Reading a Binder Interface: A Peptidase S26 Domain Worked Through by Substitution

The target is a Peptidase S26 domain-containing protein from fabids, and the binder is a small 81-residue protein. All the structures and all the binding outcomes below are computed; none has been measured.

Target sequence: MAGLRKLARLKPIVNEALAGTIFVGKLFCGLHVINTYICTATFTYGPSMLPTLNLTGDFVLAERLSTRFGRVGVGDIVLVRSPENPRKVVGKRLIGMEGDSVTYVVDPKNSDWSETVVVPKGHVWIEGDNIYDSRDSRNFGAVPYSLLQGKIFWRIWPPKSFGQLEKRKSNETVL
Starting binder sequence: MEEFIKFSLEAAKIALKSGNPTLAYRILAASIDFYEKVAKQAEEDDDDDDEKVVPVSPETLAMVITAIGLVREEKKRKKKQ

The two are predicted to dock like this:
Amino acid sequence: MAGLRKLARLKPIVNEALAGTIFVGKLFCGLHVINTYICTATFTYGPSMLPTLNLTGDFVLAERLSTRFGRVGVGDIVLVRSPENPRKVVGKRLIGMEGDSVTYVVDPKNSDWSETVVVPKGHVWIEGDNIYDSRDSRNFGAVPYSLLQGKIFWRIWPPKSFGQLEKRKSNETVL
Amino acid sequence: MEEFIKFSLEAAKIALKSGNPTLAYRILAASIDFYEKVAKQAEEDDDDDDEKVVPVSPETLAMVITAIGLVREEKKRKKKQ
């Protein structure tokens, strides 16, 4: 908006500048709200979600509404703030909700010994799809719901894998 | 990340062939800027056994979507030849 087009109106020029400033502020707040509460794009990389997510990276969309309203379920891929390092956000699969019994292999590199744990109230159990190379609830226990930052629901790139992500693995050992 | 950079180069080449060097530049600039962001985070984060997450700006996302569209359209054109 070129609010300086009208001559001899100091008052209107100031009002037009103020209106433009307010508009830009509203636009920025709107984009911030969308990014904070609705949907965001992220790039994920690393070995812990192999083969579901590529080691070298995927561009994905994550939505925040399901985590904000408690509508995530077992099998969803979630973004989680790490309880061990709160500066990090990591991607893991939700394996158990509060009250669920979860059986996990304690040290998959060295044995097939497994344990069963009941997920505490207000917590979820998360694991990487690559059980051999993931730091998850097997290491730090169930995590509070409040650490969930979003649910990954769509892959944008690579184009060969464009589309909805697998909600559940058909067989974890086939990995 | 190399795979994404190679993909971005392919898309930028297609934009140049179509006579849109501004678009080619924007694709490359966004891709390089994003590569540097990922590399900086990888240096700060020595933990190897996690699925790491890097936020993607709306500009970077728009360029990724545009690049996918260019490559997809180019593949359709080659199949019809």

In the starting model, three binder helices and one short strand sit against the target. On helix 1, binder F4 lies against target F59 and W157, and F7 against W157 and P159. On helix 2, F34 and V38 face target F43, Y45 and F59. An acidic loop follows, where D45 and D50 form salt bridges with target K88 and K92, and E51 sits among T44, Y45, G46, M49, L53 and G91. The strand residues K52 and V54 pair backbone to backbone with target Y45 and F43. On helix 3, L61, V64 and I68 reach A41, F59, I156 and W157.

Each candidate below changes the working design, meaning the best design so far. A substitution such as F4D replaces the F at binder position 4 with D. Try to answer each question before reading the result.

1. The first candidate carries F4D on helix 1. The original F4 is an aromatic side chain resting on target F59 and W157. Choose one label for F4D: beneficial, detrimental or neutral.
Result: Strongly detrimental, by prediction. The working design stays as it was. D4 has no reliably modelled position, so its contacts cannot be read. A likely reason is that a small, charged side chain is a poor substitute for an aromatic one beside F59 and W157.

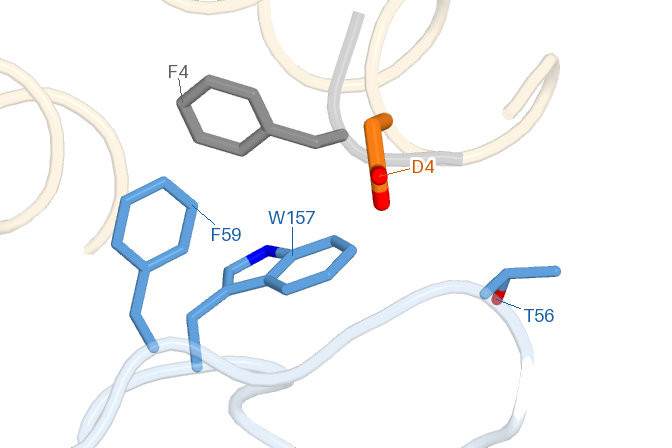
Close-up of F4D laid onto the earlier design's pose, near target T56, F59 and W157, with the old side chain gray, the new one orange and the target's residues blue. These views use one predicted model apiece and draw its polar contacts as dashes; the text goes by what most predictions agree on, which may be fewer bonds.

2. This candidate carries V56F, in the loop after the binder's strand. V56 pairs through its backbone with target A41 and touches A41, T42, F43 and F59. Does V56F compromise recognition of the target?
Result: Yes, recognition is predicted to be compromised, and the working design is unchanged. F56 keeps the backbone bond to A41 and still meets F43 and F59, but its packing against A41 and T42 is gone. Binder P58 now touches target N35. The larger ring may simply fit this spot less well than compact valine.

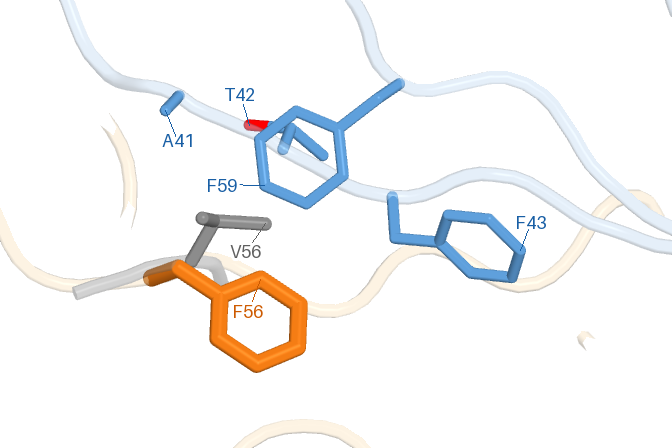
Close-up of V56F beside target A41, T42, F43 and F59.

3. Here the substitution is V53A, on the binder's strand. V53 packs against target T42, L79, V89 and V90. Should V53A be avoided?
Result: Not necessarily; it is predicted to be about neutral, and the working design is kept. A53 touches only V89, though it gains a backbone-to-backbone hydrogen bond there. The salt bridge between binder D45 and target K88 also disappears from the model. The lost contacts might suggest a weaker design, but the prediction does not show one, and the contacts do not explain why.

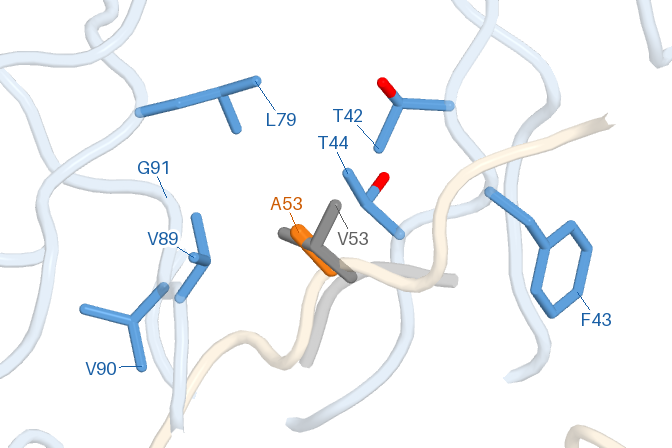
Close-up of V53A with target T42, F43, T44, L79, V89, V90 and G91.

4. Position 4 returns with F4Y. F4 still rests on target F59 and W157, and tyrosine would keep the aromatic ring while adding a hydroxyl group. How would binding to the target shift if the binder took on F4Y?
Result: It would probably strengthen, so F4Y joins the working design. Y4 touches the same two residues, F59 and W157. The ring is retained, which fits an aromatic neighborhood, but the listed contacts do not show where the gain comes from.

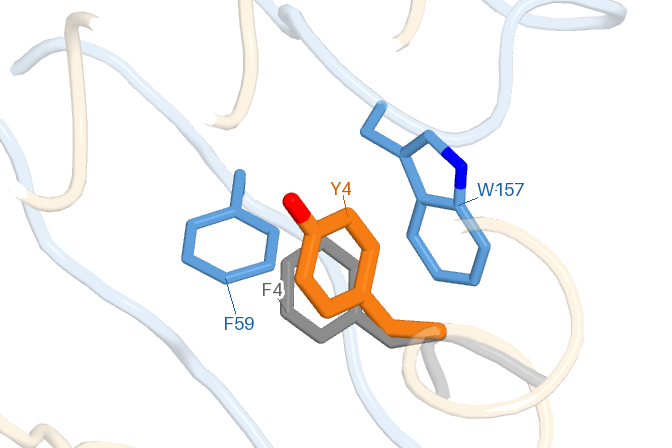
Close-up of F4Y against target F59 and W157.

5. Two substitutions arrive together, E3P at the start of helix 1 and E51Q in the acidic loop. E3 packs on target W157. E51 touches T44, Y45, G46, M49, L53 and G91, with hydrogen bonds to S48, M49 and G91. Estimate whether the pair improves, impairs or maintains binding.
Result: Likely improves, and both changes are carried forward. P3 touches T56 as well as W157. Q51 keeps all three hydrogen bonds but no longer packs on T44, and binder V53 loses its contact with L79. Each edit removes a negative charge from beside mostly uncharged residues, which may help. Since the two were not tried separately, neither can claim the gain.

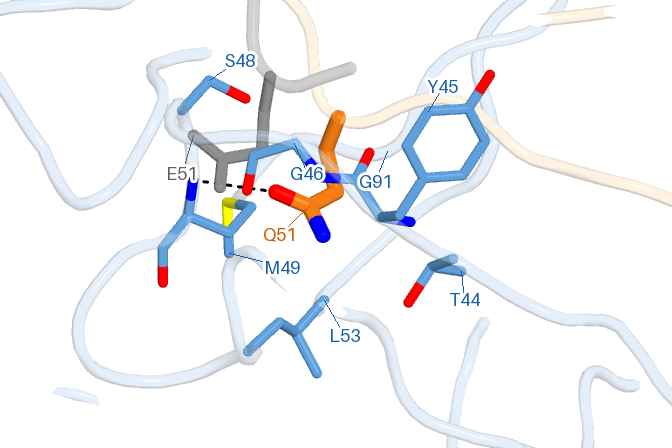
Close-up of E51Q among target T44, Y45, G46, S48, M49, L53 and G91.

6. The next candidate has D49E, in the acidic loop. D49 packs on target S134 and R135, pairs with R135 through its backbone, and lies near D133, which carries the same charge. Choose one label for D49E: beneficial, detrimental or neutral.
Result: Neutral, as modelled, so the working design stays. E49 keeps the backbone pairing with R135 and the awkward closeness to D133, while its packing shifts to D133 and S134. The D45 salt bridge with K88 is absent. Both side chains are negatively charged, so little change in character is expected.

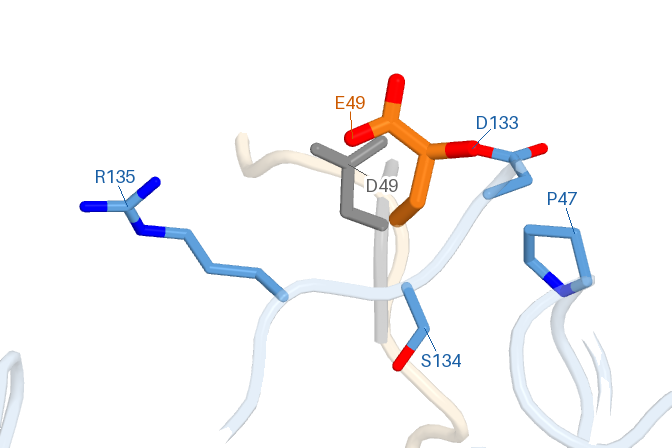
Close-up of D49E near target P47, D133, S134 and R135.

7. On helix 3, the substitution is L61V. L61 packs on target A41. Does L61V compromise recognition of the target?
Result: Yes, recognition is predicted to be compromised, and the working design does not change. V61 makes only marginal contact with A41, although binder V53 picks up L79. Valine is smaller than leucine, so it probably fills less of the space beside A41.

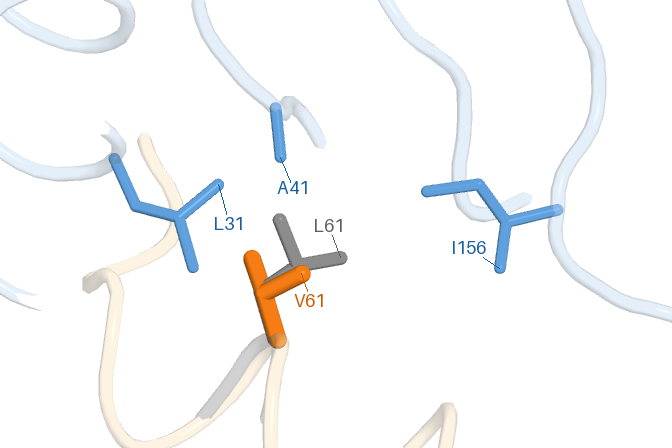
Close-up of L61V near target L31, A41 and I156.

8. This candidate carries D45Q, at the start of the acidic loop. D45 forms a salt bridge with target K88. Should D45Q be avoided?
Result: Not necessarily; the prediction is about neutral, and the working design remains. Q45 still packs on K88, but being uncharged it cannot form the salt bridge. This suggests that the charge pairing here contributes little to the predicted binding.

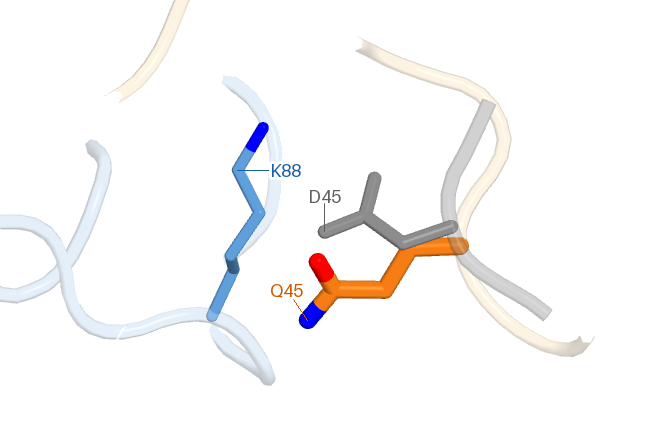
Close-up of D45Q beside target K88.

9. Position 4 is changed once more, with Y4L. Y4 packs on target F59 and W157. How would binding to the target shift if the binder took on Y4L?
Result: It would likely weaken, so tyrosine stays in the working design. L4 reaches the same two residues, so the contact list alone does not separate them. The plain difference is that leucine is nonpolar but has no aromatic ring, and a ring may suit F59 and W157 better.

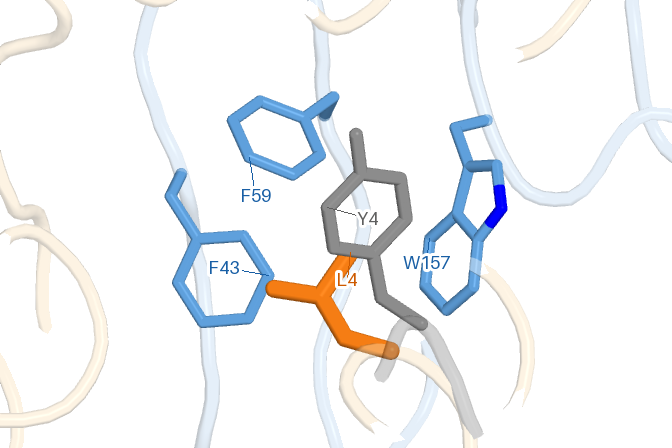
Close-up of Y4L with target F43, F59 and W157.

10. This candidate combines D48M in the acidic loop with L61K on helix 3. D48 makes only slight contact with target P47 and D133, while L61 packs on A41. Estimate whether the pair improves, impairs or maintains binding.
Result: Likely impairs, and by a wide margin; the working design is untouched. M48 has the same slight contacts, K61 still packs on A41, and binder V54 gains a backbone hydrogen bond to T42. The contacts do not account for so large a drop. Putting a charge where a nonpolar side chain sat is one possible cause, but the pair does not isolate it.

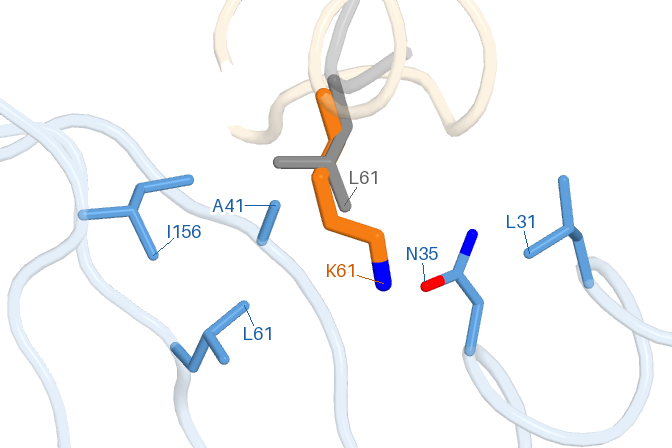
Close-up of L61K near target L31, N35, A41, L61 and I156.

11. The substitution is T66V, on helix 3. T66 has no lasting contact with the target. Choose one label for T66V: beneficial, detrimental or neutral.
Result: Neutral, according to the prediction, with no change to the working design. V66 has no lasting contact either. A position that does not engage the target would be expected to have little direct say in binding.

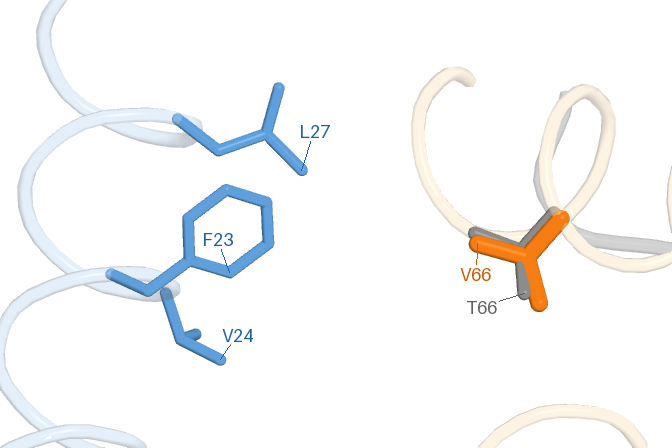
Close-up of T66V, with target F23, V24 and L27 drawn.

12. Two substitutions come together, D45V in the acidic loop and I65P on helix 3. D45 forms the salt bridge with target K88, and I65 has no lasting contact with the target. Does the pair compromise recognition of the target?
Result: Yes, recognition is predicted to be severely compromised, and the working design stands. Neither new residue has a reliably modelled position. Proline within a helix tends to disrupt it, which could disturb the helix 3 surface, but the two edits were never separated.

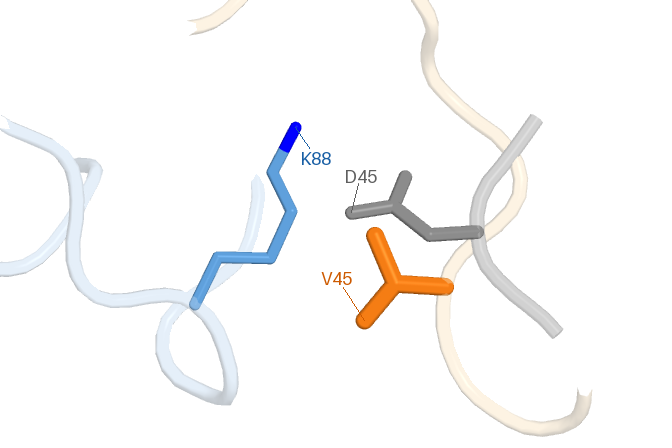
Close-up of D45V near target K88.

13. Position 61 is tried again with L61I. L61 packs on target A41. Should L61I be avoided?
Result: Not necessarily; it is predicted to be roughly neutral, and the working design keeps leucine. I61 touches A41 and also I156. Elsewhere, V53 meets L79 and V54 gains a backbone hydrogen bond to T42. Isoleucine matches leucine in size and nonpolar character, which probably explains why it is tolerated.

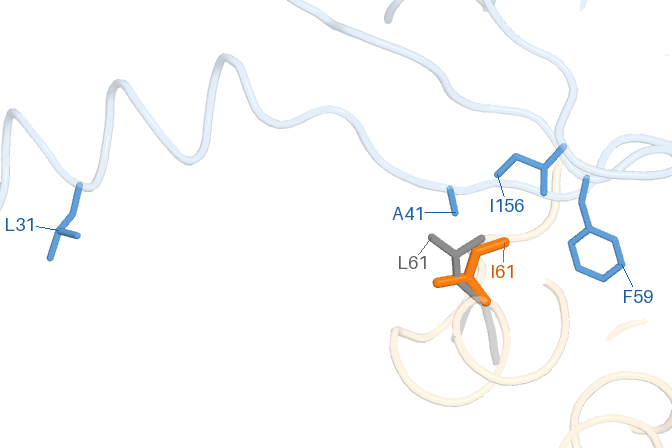
Close-up of L61I beside target L31, A41, F59 and I156.

14. The next substitution is L23M, on helix 2. L23 has no lasting contact with the target. How would binding to the target shift if the binder took on L23M?
Result: It would probably not shift, and the working design is retained. M23 also lacks a lasting contact, though binder V53 now reaches L79. One nonpolar side chain replaces another away from the main contacts, so a small effect is unsurprising.

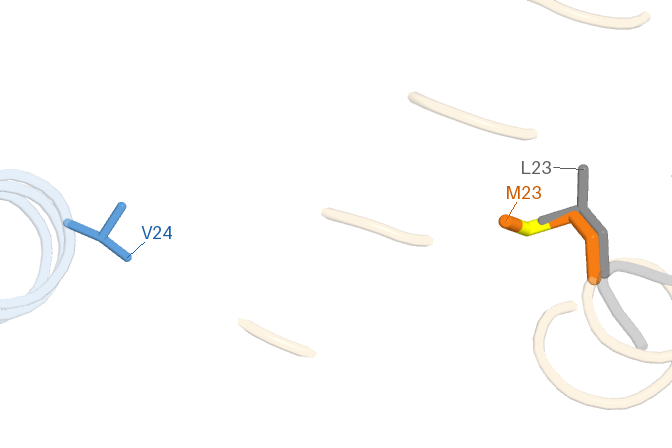
Close-up of L23M, with target V24 drawn.

15. Here Y4R on helix 1 is paired with Q51L in the loop. Y4 packs on target F59 and W157. Q51 touches Y45, G46, M49, L53 and G91, and hydrogen-bonds with S48, M49 and G91. Estimate whether the pair improves, impairs or maintains binding.
Result: Likely impairs, heavily, so neither edit is kept. R4 touches F43, F59 and W157. L51 gains T44 but loses G46 and the side-chain hydrogen bond to M49. Binder M1 loses its contacts with F43 and T56, and P3 loses T56. A charged side chain among aromatic residues may be costly, but the pair leaves the blame unassigned.

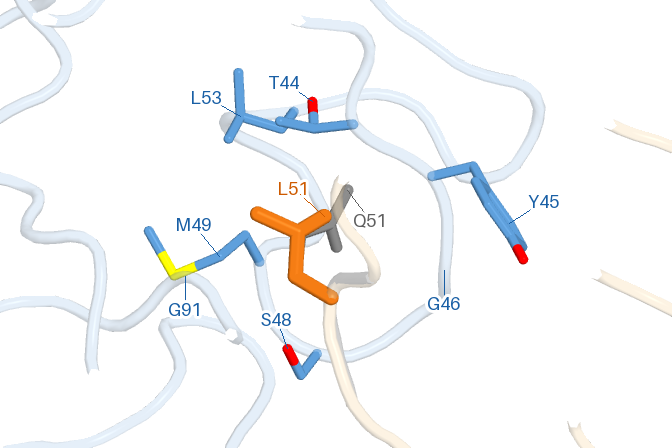
Close-up of Q51L among target T44, Y45, G46, S48, M49, L53 and G91.

16. This candidate joins D49E in the loop with T66A on helix 3. D49 packs on target S134 and R135, pairs with R135 through its backbone and sits near D133. T66 has no lasting contact. Choose one label for the pair: beneficial, detrimental or neutral.
Result: Neutral, as computed, and the working design carries on. E49 keeps the R135 pairing, adds a backbone hydrogen bond to K92 and still crowds D133. A66 touches nothing steadily. V53 gains L79, and V54 a backbone hydrogen bond to T42. Position 49 keeps its negative charge, in line with the small effect.

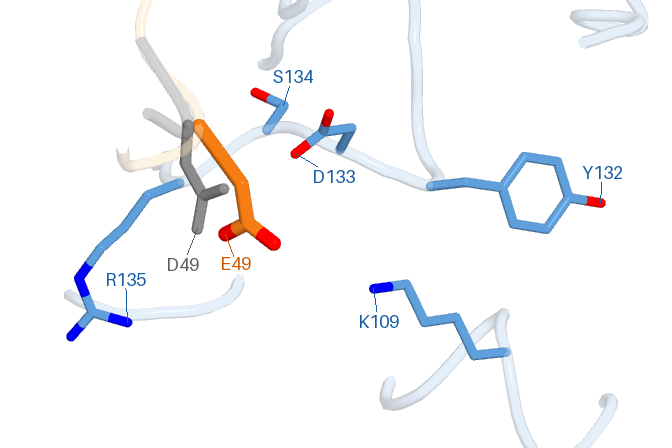
Close-up of D49E with target K109, Y132, D133, S134 and R135.

17. The substitution is Q51F, in the loop just before the strand. Q51 touches target Y45, G46, M49, L53 and G91, and hydrogen-bonds with S48, M49 and G91. Does Q51F compromise recognition of the target?
Result: No, recognition is predicted to improve, and Q51F enters the working design. F51 gives up those hydrogen bonds and packs on T44, M49, L53, V90 and G91. Nearby, D49 leaves D133 and R135 and forms a salt bridge with K88, while D50 gains P47 and a backbone pairing with S48 but loses V90. A large nonpolar ring probably suits M49, L53 and V90 better than a polar side chain.

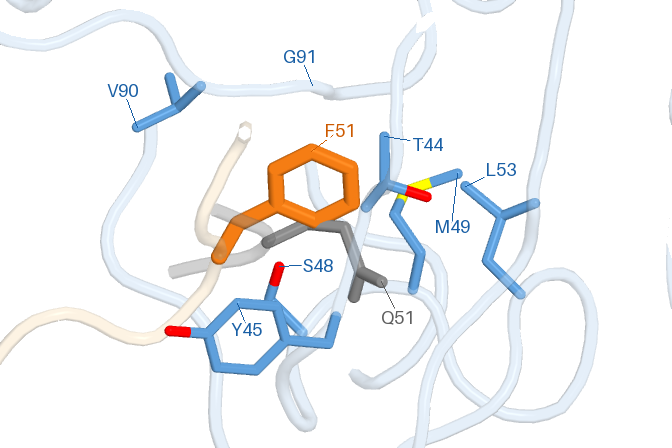
Close-up of Q51F with target T44, Y45, S48, M49, L53, V90 and G91.

The last working design is the best overall. It differs from the start by E3P, F4Y and E51F, and is predicted to bind far better.

Final binder sequence: MEPYIKFSLEAAKIALKSGNPTLAYRILAASIDFYEKVAKQAEEDDDDDDFKVVPVSPETLAMVITAIGLVREEKKRKKKQ

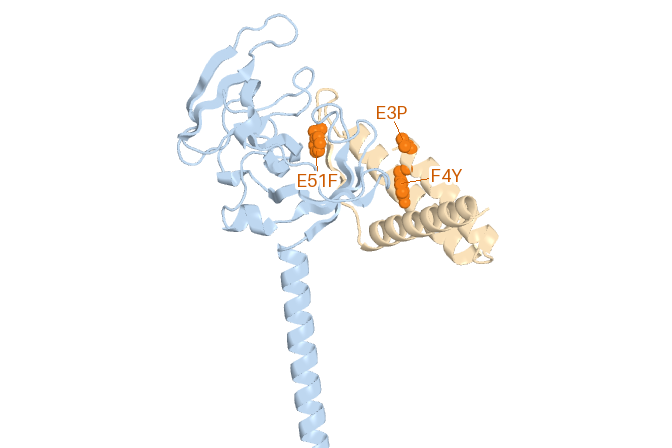
The whole final complex, with the target pale blue, the binder pale orange and the side chains that differ from the start shown as orange spheres.

What does this target want from a binder? The predictions favor an aromatic side chain at binder position 4, against target F59 and W157. Tyrosine ranks above phenylalanine, leucine falls behind, and aspartate does far worse. Arginine also appears in a poor candidate, though alongside another edit.

At position 51, near M49, L53 and V90, they favor phenylalanine over glutamine. Glutamine itself arrived in a favorable pair with E3P, so the separate value of proline at position 3 remains open. Leucine at 51 was tried only beside Y4R, and its own effect is unknown.

Position 61, next to A41, is best kept as leucine or isoleucine. Valine appears too small, and lysine is suspect but was tested only with D48M. At position 56, valine is favored over bulkier phenylalanine.

Other positions look more forgiving. Alanine at 53, glutamine at 45 and glutamate at 49 change little, as do the edits tried at 23 and 66, which lie away from steady contact. What the predictions advise against most clearly is aspartate in the aromatic patch at position 4. Proline inside helix 3 also deserves caution, although the evidence there comes from a paired change.